Student: How does the starting nanobody sit on its target, the Archaeoglobales UPF0292 protein Arcve_1934?

Target: MNLEEFFEFVEIIDELRVRAEEGAVIIVEGSKDVEALRELGVQGEILKASALPTPLIVDEVGAREVIILTDWDRRGEILEKDLVRKFSSWGITPDVRIRKRLFALISKEITSIENLSAYYFRVRDELGRKRI

Nanobody: EVQLQESGGGLVQAGGSLRLSCAASGRTFSILTMGWFRQAPGKEREFVAEIRLASGKTYYADSVKGRFTISRDNAKNTVYLQMNSLKPEDTAVYYCAAFTLSDIVYAYWGQGTQVTVSS

A model of the two together, with the target as the first chain:
Amino acid sequence: MNLEEFFEFVEIIDELRVRAEEGAVIIVEGSKDVEALRELGVQGEILKASALPTPLIVDEVGAREVIILTDWDRRGEILEKDLVRKFSSWGITPDVRIRKRLFALISKEITSIENLSAYYFRVRDELGRKRI
Amino acid sequence: EVQLQESGGGLVQAGGSLRLSCAASGRTFSILTMGWFRQAPGKEREFVAEIRLASGKTYYADSVKGRFTISRDNAKNTVYLQMNSLKPEDTAVYYCAAFTLSDIVYAYWGQGTQVTVSS
């Protein structure tokens, strides 16, 4: 990842952080994904798809903005589509664009949300060493 | 935006202990990592220790491993450097530093606090 791509990655994470602070609910798969987002400074409510049946997740979110961040593998894609379908049946359109934008930048390197924070620190350290 | 204030420096005998504090203010929620650097007269500033605020994971320079401990109190937006078994070679100005998500180097620095270890 070069410097321009790194700052694009940072902009996406910062957007996520701001929207979460403003009340958006983020849905991830499990506890390690939550830990990774917290390490990147993302606060607010993060729900784990592994912890609740999908209808209860929809009930818990209510009328709030929803951002889906499942892993970039086959299971994560299937889960994303299932969540979108269930929210849509309640008149809610979840944001899937952040997940897509992240994938475009990092798909050659990692496939899971839980690895985002380790990836960030590794790239940052590499770029910092080159600036000497 | 982010301001850092060191305290706790002073004169101490070799073999003694000292604890430095660094209080962060301003946009502290954006800080991912805080650390300590030191600079002796006529020498370049060197890394001492750092801590990731969310996880508590720590990292140390080889010259201080086993003697210094960095810790955090997120409720107070403060990090500490516990310095034990101090040596005259530890004499330096100690700087607190921080970086946020968008920083590839430490971008925020305190004014420094003097530590002098007498033999």
């Amino acid at each position: 990842m070069n410097l321009e791509e790194f700052f694009e990655f940072v902009e996406i994470i910062d957007e996520l952080r701001v929207r979460a602070e403003e009340g958006a609910v983020i849905i991830v798969e499990g506890s390690k994904d939550v830990e990774a987002l917290r390490e990147l400074g993302v606060q607010g409510e993060i729900l784990k798809a592994s912890a609740l049946p999908t209808p209860l997740i929809v009930d818990e979110v209510g009328a709030r903005e929803v951002i889906i961040l499942t892993d970039w593998d086959r299971r994560g894609e299937i889960l994303e589509k299932d969540l979108v379908r269930k929210f849509s049946s309640w008149g809610i359109t979840p944001d899937v664009r952040i997940r897509k934008r992240l994938f475009a930048l990092i798909s050659k390197e990692i496939t899971s949300i839980e690895n985002l924070s380790a990836y960030y620190f590794r790239v940052r350290d590499e770029l910092g060493r080159k600036r000497i | 935006e982010v301001q850092l204030q060191e305290s706790g420096g002073g004169l101490v005998q070799a073999g003694g202990s000292l604890r430095l504090s660094c209080a962060a203010s301003g946009r502290t929620f954006s800080i991912l990592t805080m650390g300590w650097f030191r600079q002796a007269p006529g020498k370049e500033r060197e890394f001492v220790a750092e801590i990731r605020l969310a996880s508590g994971k720590t990292y140390y320079a080889d010259s201080v491993k086993g003697r210094f401990t960095i810790s955090r109190d997120n409720a107070k937006n403060t990090v500490y450097l516990q310095m034990n078994s101090l040596k005259p070679e530890d004499t330096a100005v100690y700087y607190c530093a921080a970086f946020t998500l968008s920083d590839i180097v430490y971008a925020y620095w305190g004014q420094g606090t003097q530590v002098t270890v007498s033999s």

Tutor: All structures and binding effects here are computed, not measured. Numbering is sequential along each chain, without an antibody scheme.

The nanobody lies across target helices. In CDR3, L101 rests against target V10, I13, D14 and Y120, while F99 and I104 meet target R124. CDR1's L32 covers target L40 and Y120, and CDR2 reaches target E39 and F121.

Student: What does the binder variant F29->L/L32->Y/F99->Y/I104->H do?

Tutor: Originally, F29 grazes target R17 and E21, L32 meets L40 and Y120, F99 meets F121 and R124, and I104 meets F6, R124 and R131. Predicted binding is much weaker, with no reliable pose. Added polarity at packing positions may contribute.

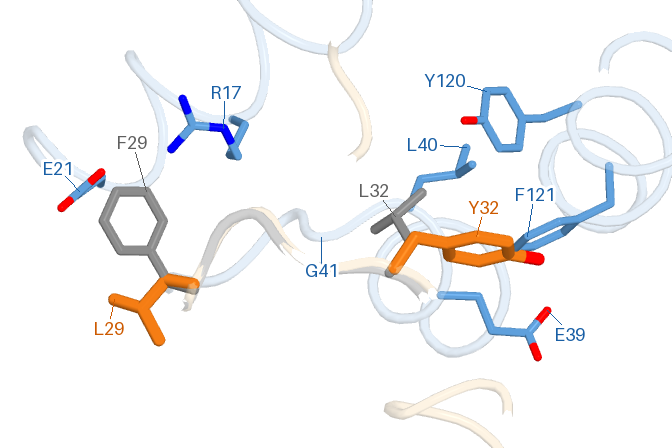
F29->L/L32->Y laid onto the starting pose, with old side chains gray, new ones orange, and target residues, including R17, L40 and Y120, blue. These views use one predicted model apiece and draw its polar contacts as dashes; the text goes by what most predictions agree on, which may be fewer bonds.

Student: And S102->G alone?

Tutor: S102 only brushes target F7, V10 and Y120. Computed binding goes down. Glycine's backbone hydrogen-bonds to Y120, but binder L101 and D103 lose their backbone bonds to target Y120 and R124, perhaps because glycine loosens the loop.

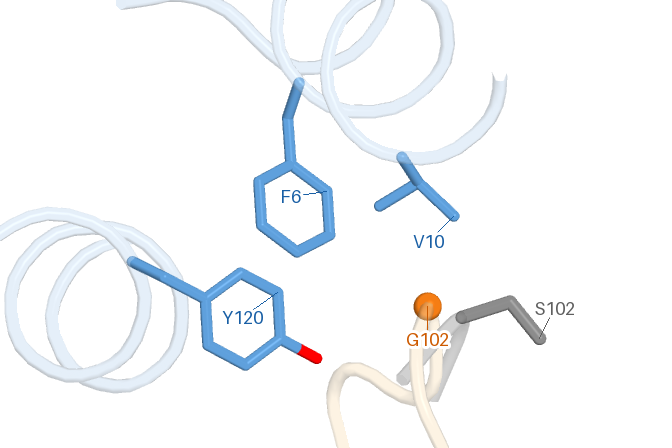
S102->G near target F6, V10 and Y120.

Student: What about F29->W/R52->K/L101->F/V105->R?

Tutor: F29 and V105 make glancing contacts, R52 leans on target F121, and L101 fills the patch around target I13 and Y120. The predicted effect is strongly negative, leaving no dependable pose. Phenylalanine might crowd leucine's site.

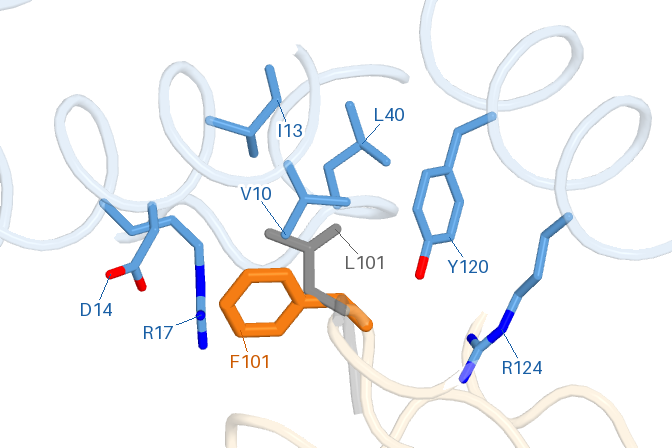
L101->F near target V10, I13, D14 and Y120.

Student: How does I104->F fare?

Tutor: I104 lies against target F6, R124 and R131. The mutation is predicted to be deleterious. The backbone bond to R124 survives, but the ring now meets target L3, F6, F7, L127 and G128. Despite reaching more residues, a rigid ring may fit less well than an aliphatic chain.

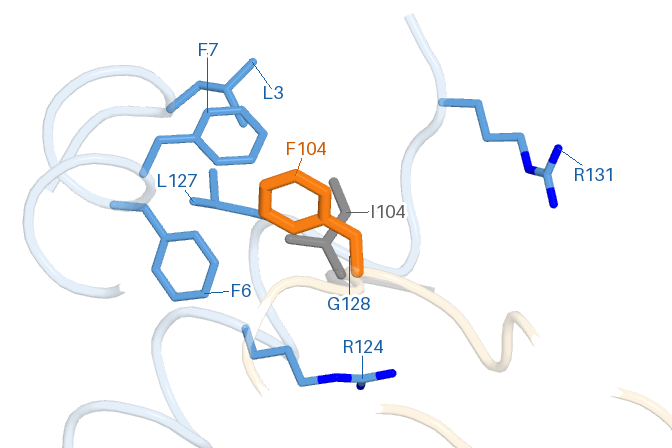
I104->F near target L3, F6, F7 and L127.

Student: And F29->W/T100->I/L101->I/D103->E?

Tutor: F29 skims target R17 and E21. The backbones of T100 and L101 bond to target Y120, and that of D103 to R124. Predicted binding is weaker. The bonds from positions 100 and 103 disappear, I101 trades target D14 for L40, and binder F99 leaves target F121, suggesting a shifted loop.

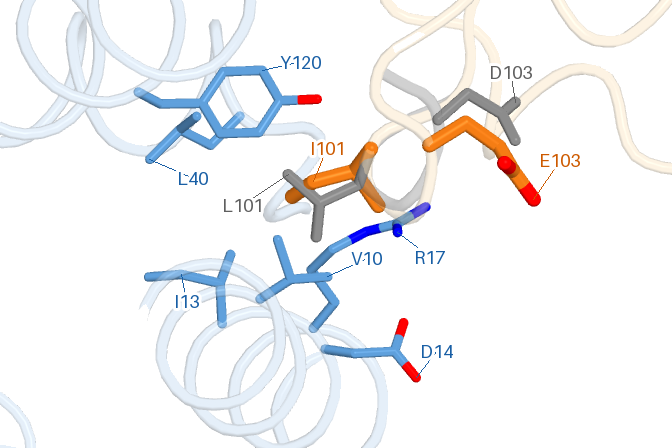
L101->I/D103->E near target V10, I13, L40 and Y120.

Student: What happens with T100->E?

Tutor: T100 holds target Y120 through its backbone. Computed binding goes up, and this variant becomes the parent for further mutations. Glutamate keeps that bond, while binder L101 loses its packing against target D14. These contacts don't explain the gain.

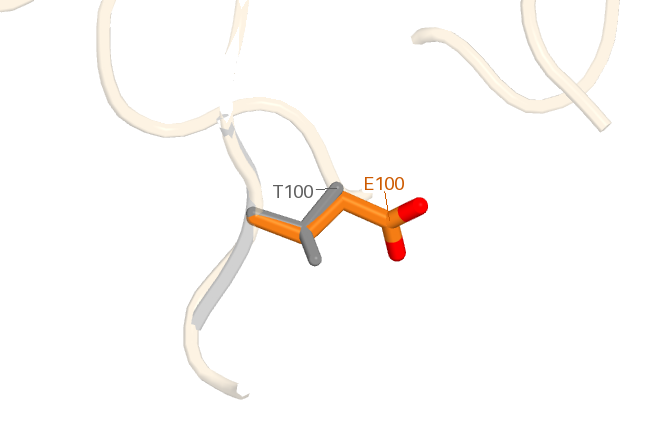
T100->E, with no target residue close enough to draw.

Student: How about R52->Y/S102->I/D103->Y/I104->W?

Tutor: In this parent, R52 forms a salt bridge with target E39, S102 makes light contacts, D103 bonds to R124, and I104 meets L3, F6, L127 and R131. Predicted binding is far weaker, and no trustworthy pose emerges. Extra CDR3 bulk and the missing charge are plausible causes.

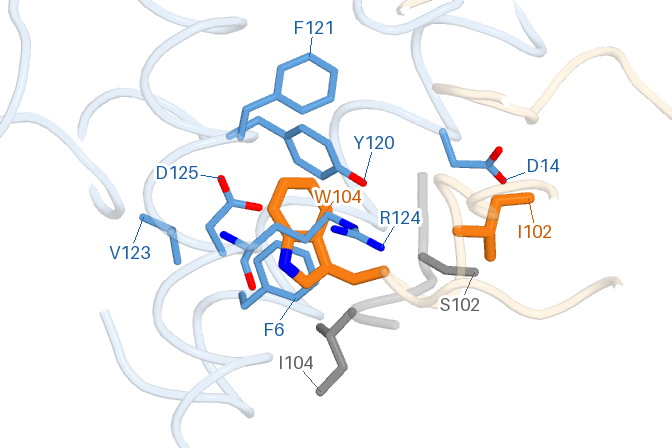
I104->W/S102->I laid onto the parent's pose, near target F6, Y120 and R124.

Student: And R52->Q/F99->L/I104->A/V105->W?

Tutor: R52 pairs with target E39, F99 covers F121 and R124, I104 occupies the patch around F6, and V105 grazes R124. Computed binding goes down sharply. W105 reaches target G128 and I132, and binder E50 pairs with R124, but the salt bridge and hydrogen bond to E39 vanish and A104 retains only F6. The losses apparently outweigh the gains.

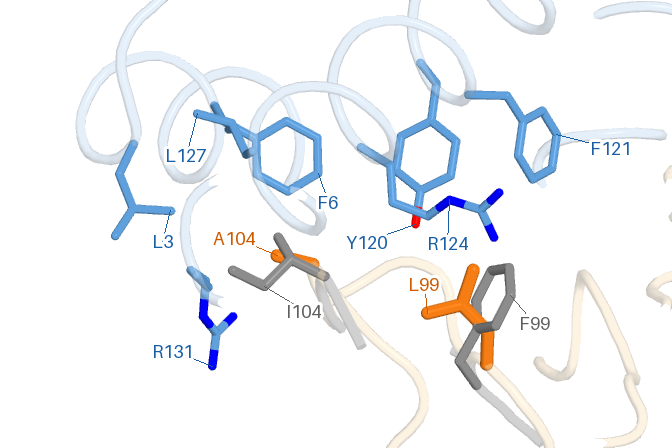
I104->A/F99->L near target F6, F121, R124 and L127.

Student: What of M34->S/F99->Y/E100->T/I104->L?

Tutor: M34 has no lasting contact, F99 covers target F121 and R124, E100 bonds to Y120, and I104 sits by F6 and L127. The variant is predicted to be roughly neutral, so the parent stays. Y99 keeps the same partners, and L104 meets target F6, F7, R124 and L127. Both look like conservative swaps, though opposing effects could cancel.

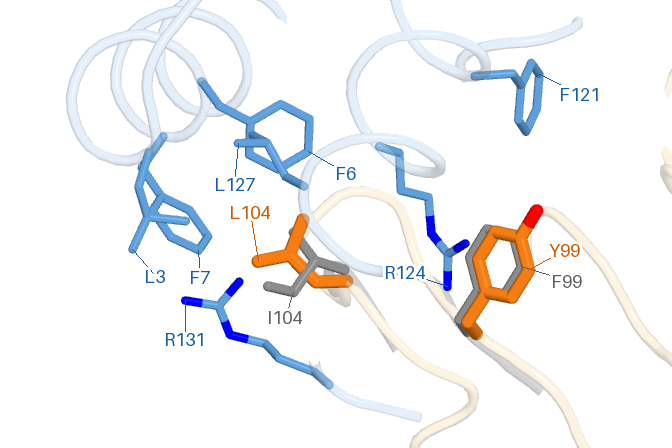
I104->L/F99->Y near target F6, F7, F121 and R124.

Student: What does S30->R/F99->N/E100->R/V105->Y do?

Tutor: S30 has no steady partner, F99 and E100 engage target F121, R124 and Y120, and V105 hardly reaches R124. Predicted binding is stronger, making this the parent. Y105 spreads over target R124, D125, G128, R129 and I132, while binder N99 and T33 hydrogen-bond to R124. That may outweigh R30 approaching the like-charged target R17, D103 losing its backbone bond and I104 leaving target F6, but no mutation is isolated.

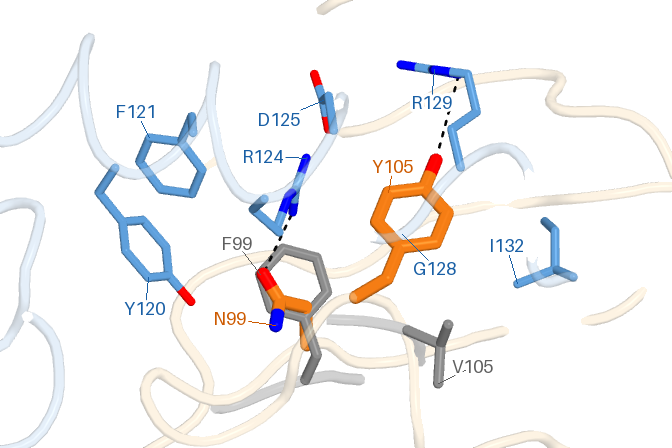
V105->Y/F99->N near target R124, G128, R129 and I132.

Student: And E50->D/S55->N/S102->L/Y106->R?

Tutor: E50 forms a salt bridge with target R124, S55 hydrogen-bonds to E39, and S102 and Y106 touch lightly. The predicted effect is heavily negative, with no convincing pose. Aspartate may fall short of R124, and the new arginine may repel it.

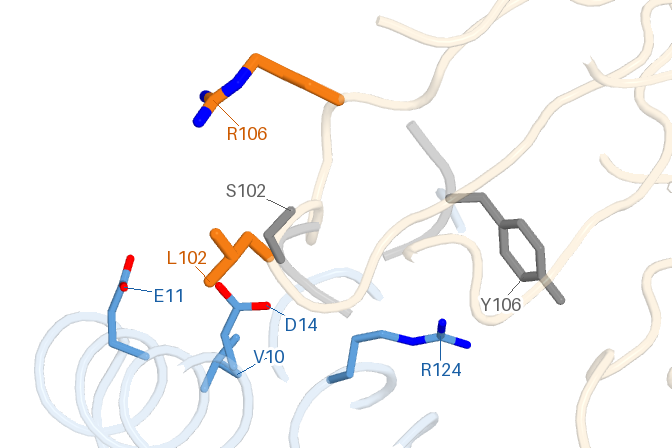
S102->L/Y106->R near target V10, D14 and R124.

Student: What about L32->K alone?

Tutor: L32 nestles against target L40, Y120 and F121. Computed binding goes down steeply, and the pose becomes uncertain. Burying a charge in this hydrophobic patch is probably costly.

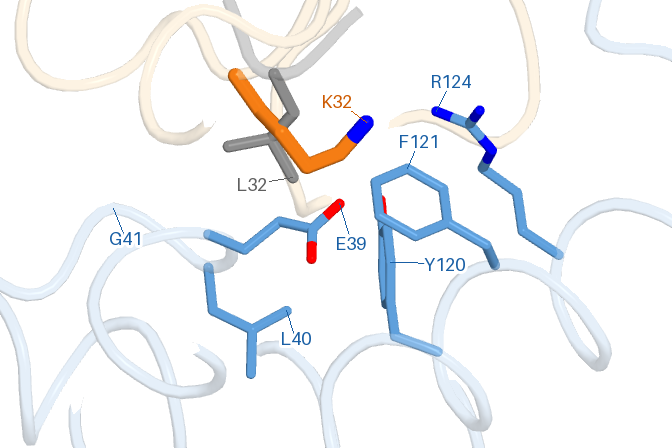
L32->K near target L40, Y120 and F121.

Student: How does T33->S/N99->P/D103->V/Y106->V fare?

Tutor: T33 and N99 both hydrogen-bond to target R124, while D103 and Y106 make marginal contacts. This is predicted to be highly deleterious, without a reliable pose. Proline lacks asparagine's amide and may also distort CDR3.

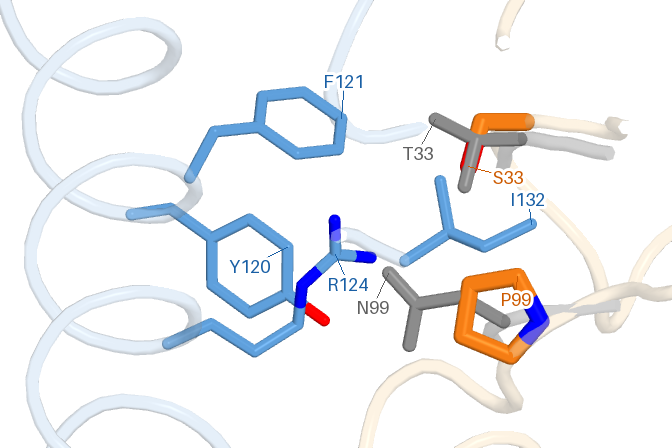
N99->P/T33->S near target Y120, F121 and R124.

Student: And F29->I/E50->K/D103->V/I104->P?

Tutor: F29 and D103 skim the surface, E50 pairs with target R124, and I104 meets L3, F7 and L127. Predicted binding is much weaker, and the nanobody cannot be confidently placed. Charge reversal beside R124 and proline's backbone constraint could both contribute.

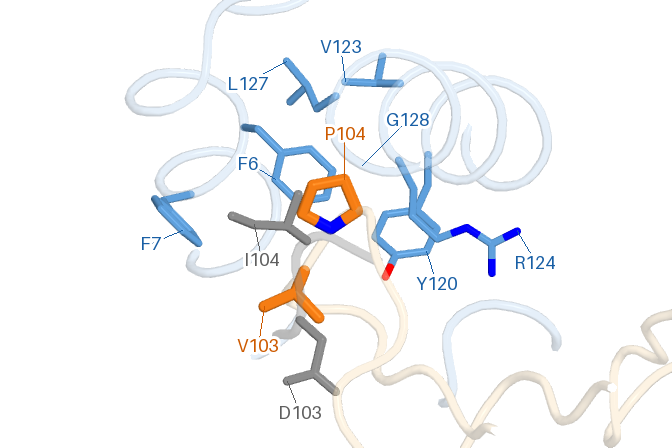
I104->P/D103->V laid onto the parent's pose, near target F6, F7 and L127.

Student: What happens with F29->M/R52->D/I104->F/Y105->V?

Tutor: F29 brushes target R17, R52 pairs with E39, I104 meets L3, F7 and L127, and Y105 lies along R124 to I132. The predicted effect is strongly negative, with no dependable pose. Aspartate may repel E39, and valine probably cannot cover tyrosine's surface.

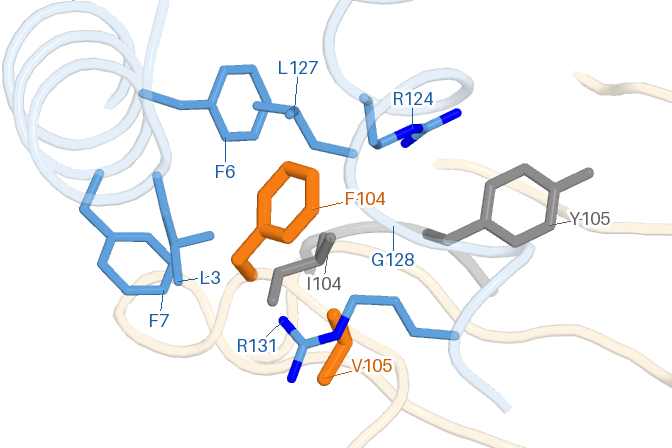
I104->F/Y105->V near target F6, R124, L127 and G128.

Student: How about L32->M/S55->V/R100->H/L101->D?

Tutor: L32, R100 and L101 all engage target Y120, L101 also meets V10, I13 and D14, and S55 bonds to E39. Computed binding goes far down, leaving no credible pose. Aspartate in a largely hydrophobic site beside the acidic D14 is a likely contributor.

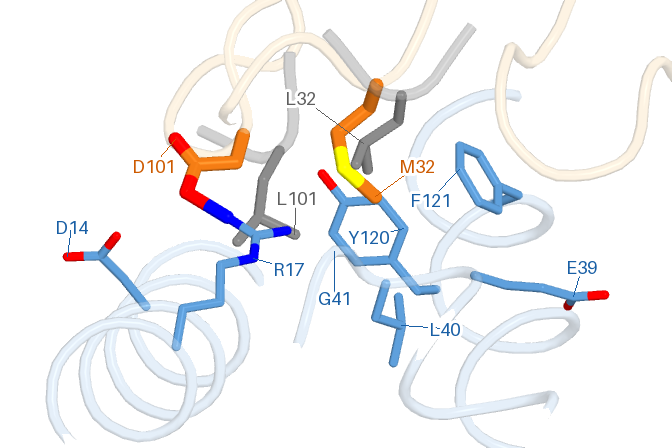
L101->D/L32->M near target D14, L40 and Y120.

Student: And R30->S/L53->W/N99->Y/I104->L?

Tutor: R30 sits near target R17, L53 has no steady partner, N99 bonds to R124, and I104 meets L3, F7 and L127. Predicted binding is weaker. Y99 touches R124 without a hydrogen bond, and binder T33 loses target F121 and R124. New backbone bonds from binder D103 and L104 to R124 apparently don't compensate.

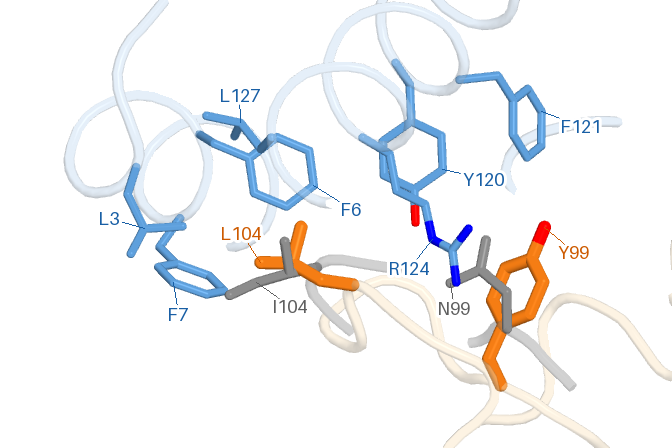
I104->L/N99->Y near target F6, F121, R124 and L127.

Student: What does F29->S/S55->F/S102->T/I104->L do?

Tutor: F29 grazes target R17, S55 bonds to E39, S102 brushes F7 and V10, and I104 meets L3, F7 and L127. The predicted effect is positive, and all four mutations are kept. S29 has no steady contact, but F55 lies across target E35, R38 and E39, T102 meets V10 and D14, and L104 adds F6, G128 and R131. Together, this wider packing may offset the lost salt bridge between binder R52 and target E39.

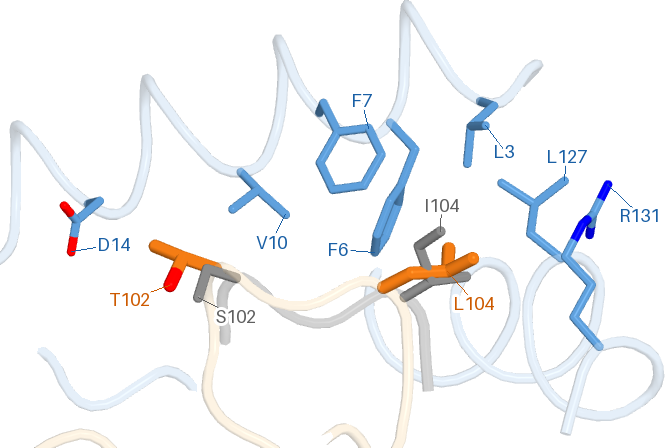
I104->L/S102->T near target F6, V10, D14 and L127.

Student: Which design comes out best overall?

Tutor: This one, with predicted binding much stronger than at the start. It carries F29->S/S30->R/S55->F/F99->N/T100->R/S102->T/I104->L/V105->Y.

Sequence: EVQLQESGGGLVQAGGSLRLSCAASGRTSRILTMGWFRQAPGKEREFVAEIRLAFGKTYYADSVKGRFTISRDNAKNTVYLQMNSLKPEDTAVYYCAANRLTDLYYAYWGQGTQVTVSS

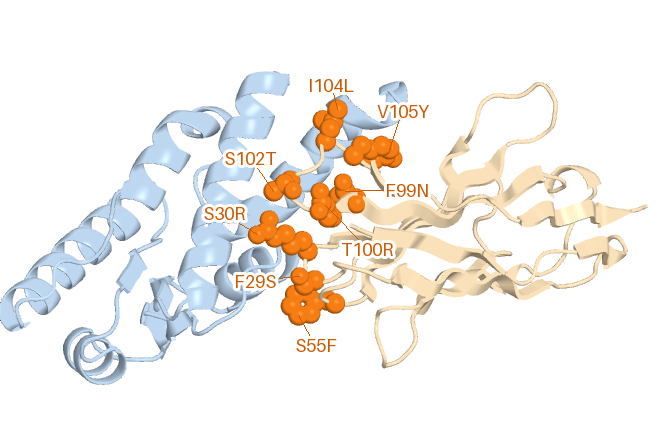
The whole final complex, target pale blue and binder pale orange, with side chains changed from the start as orange spheres.

Student: So what does this target want from a binder?

Tutor: The predictions favor aliphatic side chains on its hydrophobic patches: binder L32 against target L40 and Y120, L101 against I13 and Y120, and L104 among L3, F6, F7 and L127. Around target R124, they favor polar partners, with binder E50 supplying a salt bridge, T33 a hydrogen bond and N99 close packing. Binder F55 and Y105 lay aromatic rings along target helices, and T102 adds compact packing, though each arrives with other mutations, so individual credit is uncertain.

Single mutations argue against lysine at binder position 32, glycine at 102 and phenylalanine at 104. Less directly, combined variants suggest avoiding proline in CDR3, acidic side chains facing target D14 or E39, and a positive charge replacing binder E50.